# Substitutions in a nanobody against a Hymenobacter BLUF domain-containing protein

Target, a BLUF domain-containing protein from Hymenobacter: MLYSLIYTSQATVPLDEESRRLLLAQARSFNTARHLTGVLLHADGHFLQILEGAQEEVEALFDRIQQDPRHEGIRVVVRGPVRRREFPHWGMGFSQLSYPILARLRQLVRHSQAAVDSTRTALSLRDLLQPFVLHAVARE

Starting nanobody (VHH): QVQLQESGGGLVQAGGSLRLSCAASGNTSNIYYMGWYRQAPGKEREFVAAIDIDGYAVYADSVKGRFTISRDNAKNTVYLQMNSLKPEDTAVYYCASRNREYWGQGTQVTVSS

Computed backbone of the complex, before any changes:
Amino acid sequence: MLYSLIYTSQATVPLDEESRRLLLAQARSFNTARHLTGVLLHADGHFLQILEGAQEEVEALFDRIQQDPRHEGIRVVVRGPVRRREFPHWGMGFSQLSYPILARLRQLVRHSQAAVDSTRTALSLRDLLQPFVLHAVARE
Amino acid sequence: QVQLQESGGGLVQAGGSLRLSCAASGNTSNIYYMGWYRQAPGKEREFVAAIDIDGYAVYADSVKGRFTISRDNAKNTVYLQMNSLKPEDTAVYYCASRNREYWGQGTQVTVSS
């Protein structure tokens, strides 16, 4: 059964270019070995991450992510079974966003959690994120 | 439950070195990160360094190049080698694991000028 988990968090240390490349290389290697896919978005010290895969693998990865000292304030936006992957070709996609875009996404997530069920929130967020992820991956 | 035991603190002159150790015991099967935080008098606890189970290390900018964290997975022990110590490194150093879920009792490091 495919499972998806979306969370937000805040960076605790600056993520310079070298540290970013090493983080992504580690994540892509780990994820490919376990058939995990997803995307990581960053803007002005904030993260939003989407994880997809078998439920036990997503949950194990999230436990490891929660222990990572490079971020804090981890909040799950939505999680649950899904019928298909939204990002099947990426072990971990990455996109650097502008603050106005991140602020809008964060606001959408917060309002949707307060008023609407988690399934609708996850679908809406994926629709908004795909253009940004596709452009970033195409340049690689 | 996880228990963390620090050792290796003490008094040292500026420019000197110390090596801290932290041994983890108890239910250690899901500890992916271990690391160090420090708290100077009147300040909030701050991150120093951490290392994951695969040996990847992360450092605060204030200690990069002077401190080195390492790990012995067979002993569930992490080490913090602190070189070129400065008076501003004076603090109680705490070992932490599982995203600051478990903490040691702390060990005092005092750097005199």

The site combined helical target residues, including Q26, D63, R64, Q66 and Q67, with the adjoining loop at D68, P69 and R70. The starting nanobody gathered CDR1 and CDR3 around target Q67, while CDR2 formed salt bridges with target R64 and rested against the loop. Residues are numbered sequentially along each chain, without an antibody numbering scheme.

Nothing here was measured: every structure and outcome is a computed prediction. Each design made one substitution in the running best and was compared with it.

## R100->D

With R100->D in CDR3, the design scored below the starting nanobody. The arginine had only grazed target E72, and the aspartate variant could not be placed reliably on the target. Bringing a negative charge near a glutamate may have been unfavorable. R100 was retained.

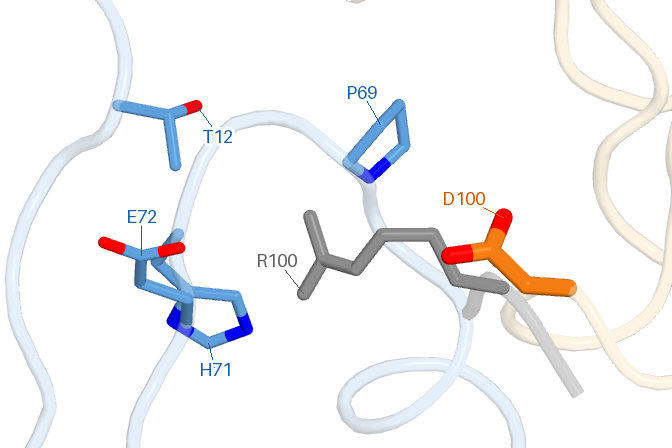
R100->D is shown with the old side chain in gray, the new one in orange, and target T12, P69, H71 and E72 in blue. Dashes in these pictures mark polar contacts in a single prediction; the text goes by what most predictions agree on, which may be fewer bonds.

## Y56->W

Y56->W in CDR2 gave a far better predicted binder. The tyrosine had leaned on target R70, whereas the tryptophan lay against the target helix at L22, A25 and Q26. Binder Y32 also gained contact with target D63. The broad indole ring probably suited the nonpolar surface offered by the leucine and alanine. This design became the running best.

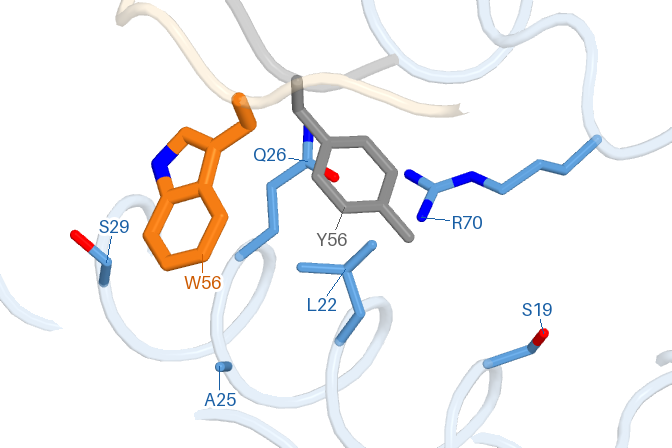
Y56->W is shown with target S19, L22, A25, Q26, S29 and R70.

## Y33->R

Y33->R in CDR1 was predicted to destabilize the complex. The tyrosine had hydrogen-bonded to target Q26, D68 and R70, made a backbone hydrogen bond with Q67, and lain along Q67, D68 and P69.

The variant adopted a different pose, in which the arginine hydrogen-bonded to target Q10 and Y99, touched H46 and approached the like-charged R106. The move suggested that a flexible, charged side chain could not replace the ring at the original site. Y33 stayed.

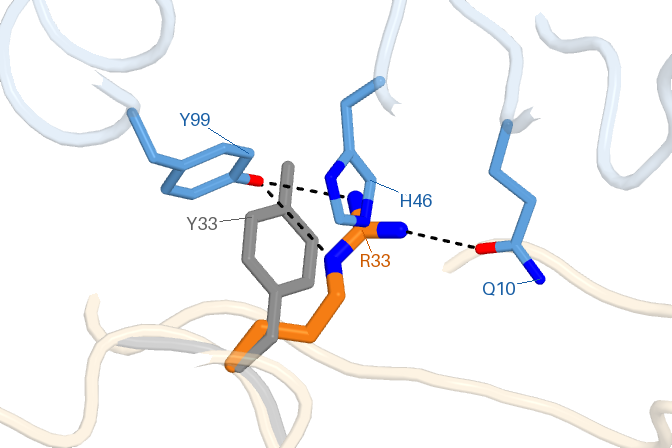
Y33->R is shown with target Q10, H46 and Y99, the old binder superimposed on the new pose.

## V58->D

The design carrying V58->D in CDR2 scored far below the running best and was dropped. Valine had rested against target R70. Although aspartate might seem a natural partner for that arginine, no dependable pose emerged. The position may have needed nonpolar contact more than an opposite charge.

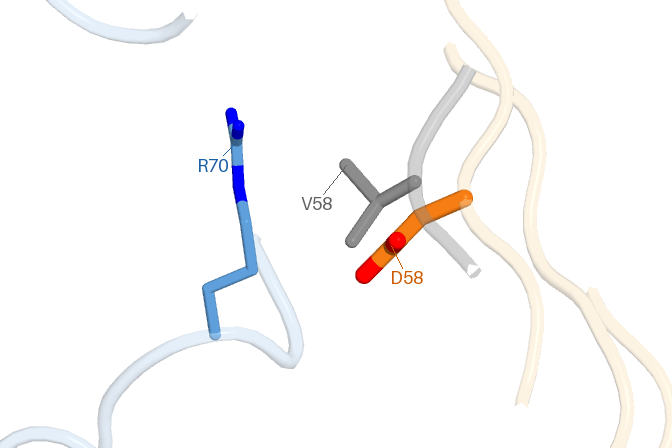
V58->D is shown beside target R70.

## N99->W

N99->W in CDR3 made a much poorer predicted binder and was not kept. The asparagine had sat against target Q67, but the placement of the tryptophan variant was uncertain. A plausible reading is that the indole was too bulky for this close approach to the target.

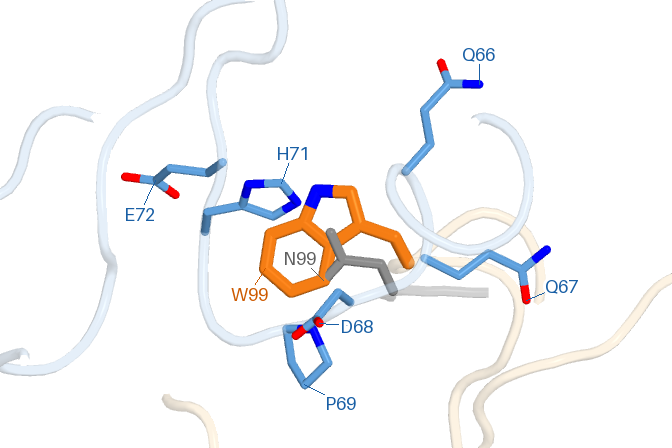
N99->W is shown with target Q66 through P69, H71 and E72.

## N99->A

N99->A scored about level with the running best. Alanine preserved the contact with target Q67 and added a hydrogen bond between their backbones, while binder R100 gained hydrogen bonds to the target backbone at P69 and H71. The asparagine side chain therefore appeared dispensable, although the new bonds brought no net predicted gain. N99 remained.

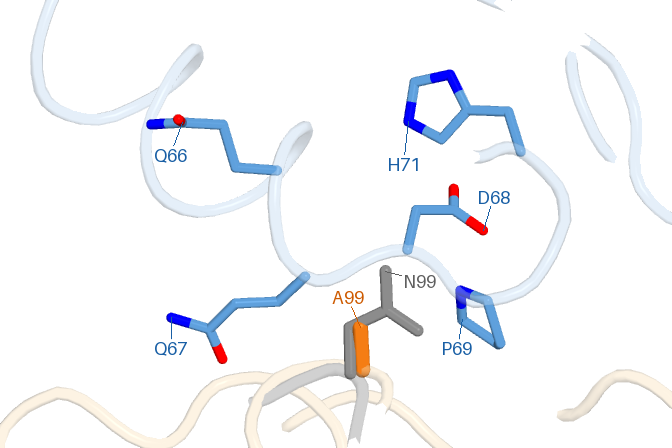
N99->A is shown with target Q66 through P69 and H71.

## V58->F

V58->F was predicted to stabilize the complex. Where valine had met only target R70, phenylalanine covered P69 as well. Aromatic rings often sit well against proline and arginine, and this wider contact may have outweighed the loss of the hydrogen bond from binder Y33 to target R70. The running best now carried both W56 and F58.

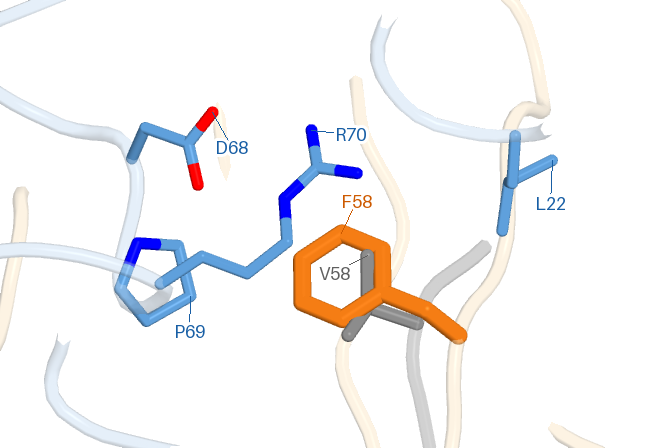
V58->F is shown with target L22, D68, P69 and R70.

## W56->Y

The reversion W56->Y scored far below the running best. Tryptophan had spanned target L22, A25, Q26 and S29, while tyrosine reached only L22 and Q26. Binder Y33 also lost its hydrogen bond to target Q26.

Binder R98 gained a salt bridge with target D63, and binder D61 no longer lay near the like-charged target D16, but these changes apparently could not make up for the reduced coverage of the helix. W56 was kept.

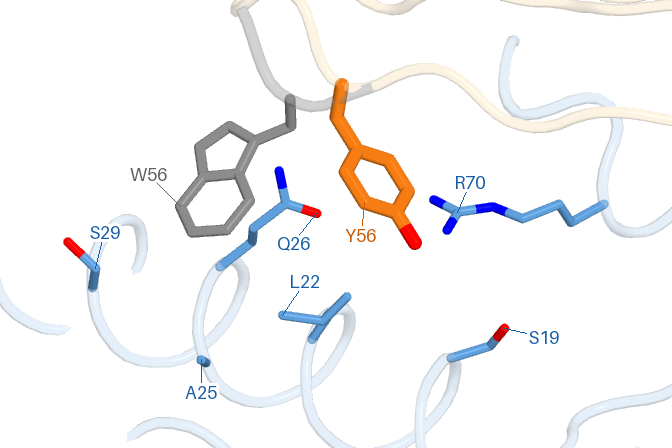
W56->Y is shown with target S19, L22, A25, Q26, S29 and R70.

## Y33->S

Y33->S produced a far poorer predicted binder and was discarded. The tyrosine had hydrogen-bonded to target Q26 and D68 while lying across Q67, D68 and P69. With serine, the nanobody had no well-defined position. Serine retained a hydroxyl but presumably lacked the reach and ring surface to bridge helix and loop.

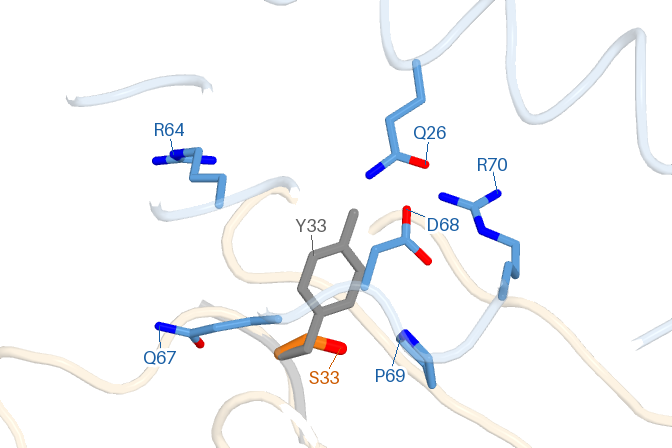
Y33->S is shown with target Q26, R64 and Q67 through R70, the variant superimposed on the earlier design's pose.

## A50->D

A50->D in CDR2 was predicted to destabilize the complex greatly. Alanine had made only marginal contact with target P69, and the variant yielded no trustworthy pose. Light contact need not mean spare room: a carboxylate here may have been crowded, or shielded from water without a partner. A50 stayed.

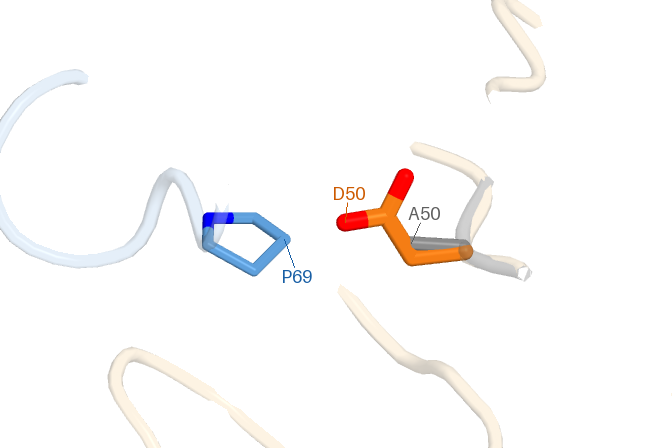
A50->D is shown beside target P69, the variant superimposed on the earlier design's pose.

## D52->W

With D52->W in CDR2, the design fell far below the running best and was set aside. The aspartate had hydrogen-bonded to target Q26, whereas the tryptophan variant could not be positioned with confidence. The substitution probably removed a useful polar contact and forced a large ring into a small space.

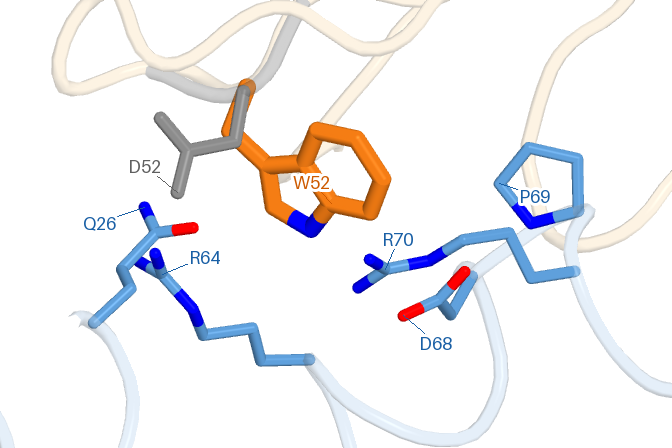
D52->W is shown with target Q26, R64, D68, P69 and R70.

## W56->F

W56->F gave a poorer predicted binder, so W56 was again retained. Phenylalanine kept the contact with target Q26 but lost those with L22, A25 and S29. As with tyrosine, a smaller ring seemed unable to cover the helix as the indole had. The contacts did not explain why phenylalanine cost less than tyrosine.

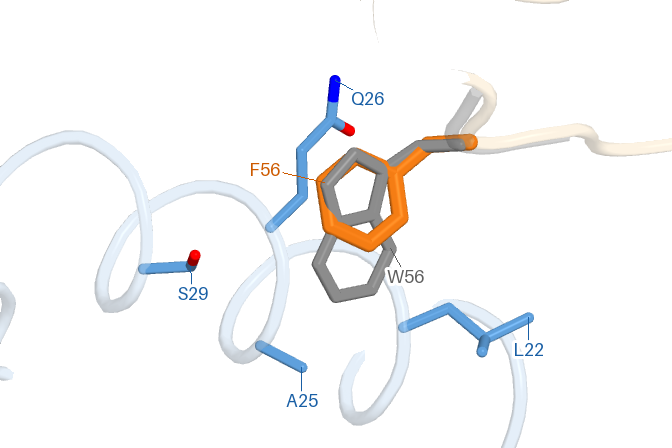
W56->F is shown with target L22, A25, Q26 and S29.

## D54->G

D54->G in CDR2 scored far below the running best and was not carried forward. Aspartate had formed a salt bridge with target R64, while glycine made no consistent contact. Loss of the charge pair was the simplest explanation, though glycine may also have loosened the CDR2 loop.

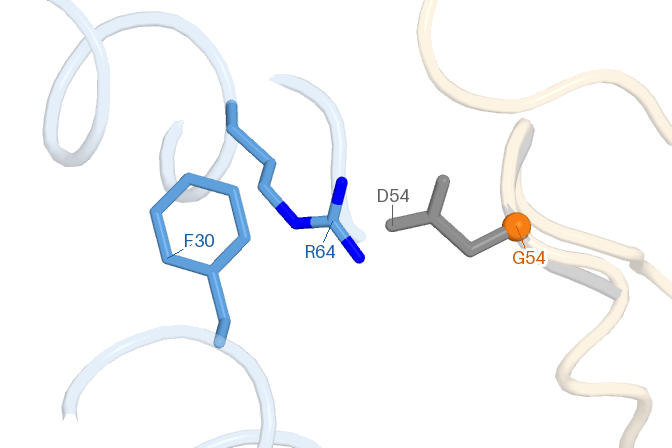
D54->G is shown with target F30 and R64.

## F58->L

The F58->L design was a poorer predicted binder. Leucine still met target P69 and R70 and also reached L22. Binder R98 gained a salt bridge with target D63, and binder N99 touched target P69 and traded a hydrogen bond to the backbone of Q66 for one to that of D68.

These contacts did not account for the decline, although a flat ring may have fitted the loop better than a branched side chain. F58 stayed.

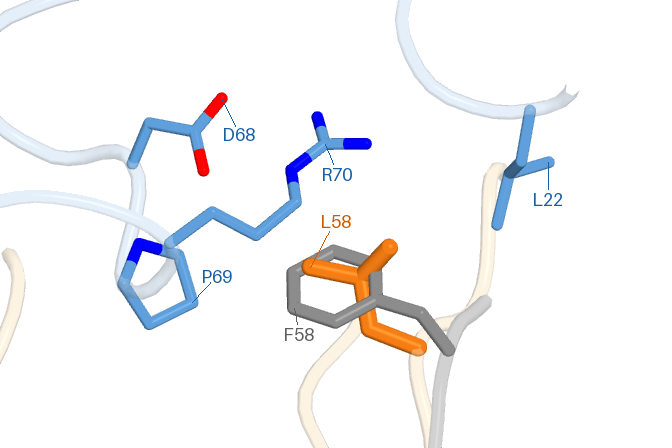
F58->L is shown with target L22, D68, P69 and R70.

## I31->L

I31->L in CDR1 left predicted binding essentially unchanged. Both side chains only brushed target Q67, so exchanging these similar hydrophobic residues probably altered little at the interface. The running best kept I31.

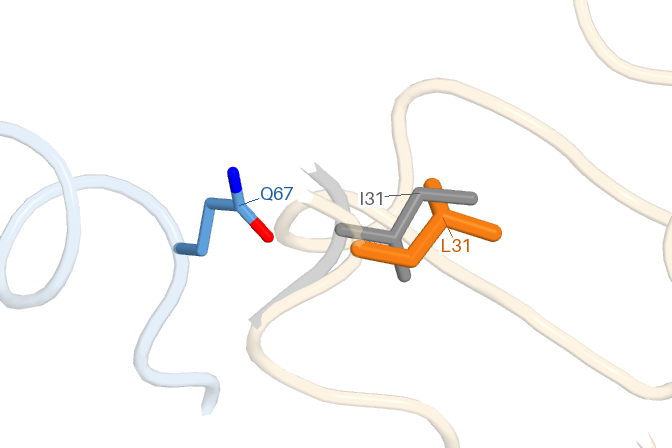
I31->L is shown beside target Q67.

## N99->S

N99->S scored about the same as the running best and was not adopted. Serine lost the asparagine's hydrogen bonds to the target backbone at Q66 and H71, but kept the contact and backbone-to-backbone hydrogen bond with Q67. Binder R100 gained a hydrogen bond to the backbone of target P69. As with alanine, a small side chain seemed sufficient.

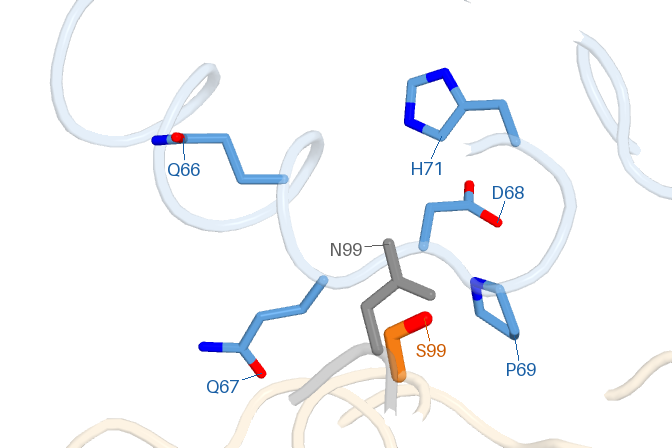
N99->S is shown with target Q66 through P69 and H71.

## The final design and what the predictions favored

The best design combined Y56->W and V58->F. It scored far above the starting nanobody, and its interface was predicted with confidence.

Final sequence: QVQLQESGGGLVQAGGSLRLSCAASGNTSNIYYMGWYRQAPGKEREFVAAIDIDGWAFYADSVKGRFTISRDNAKNTVYLQMNSLKPEDTAVYYCASRNREYWGQGTQVTVSS

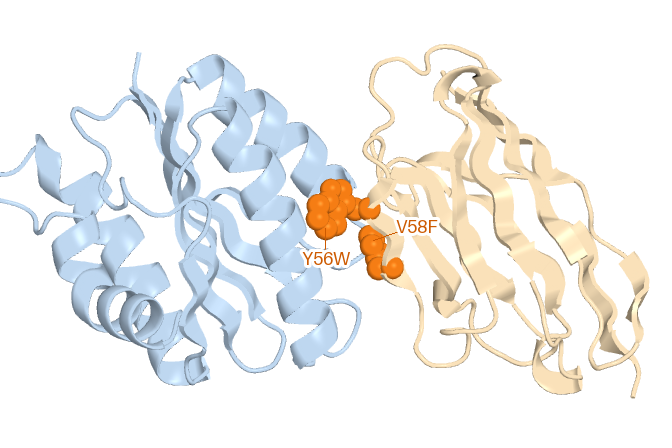
The final complex is shown with the target in pale blue, the binder in pale orange, and the side chains from Y56->W and V58->F as orange spheres.

The predictions favored aromatic side chains in the binder at positions 56, 58 and 33: tryptophan at 56 against the target helix from L22 to S29, phenylalanine at 58 against target P69 and R70, and tyrosine at 33 linking target Q26 to the loop. They also favored keeping binder D52 for its hydrogen bond to target Q26, D54 for its salt bridge with target R64, and R100, which paired with target E72 in the final complex.

Binder position 99 accepted asparagine, alanine or serine, and position 31 accepted isoleucine or leucine. The predictions argued against smaller rings at 56, leucine or valine at 58, arginine or serine at 33, glycine at 54, tryptophan at 52 or 99, and aspartate at 50, 58 or 100.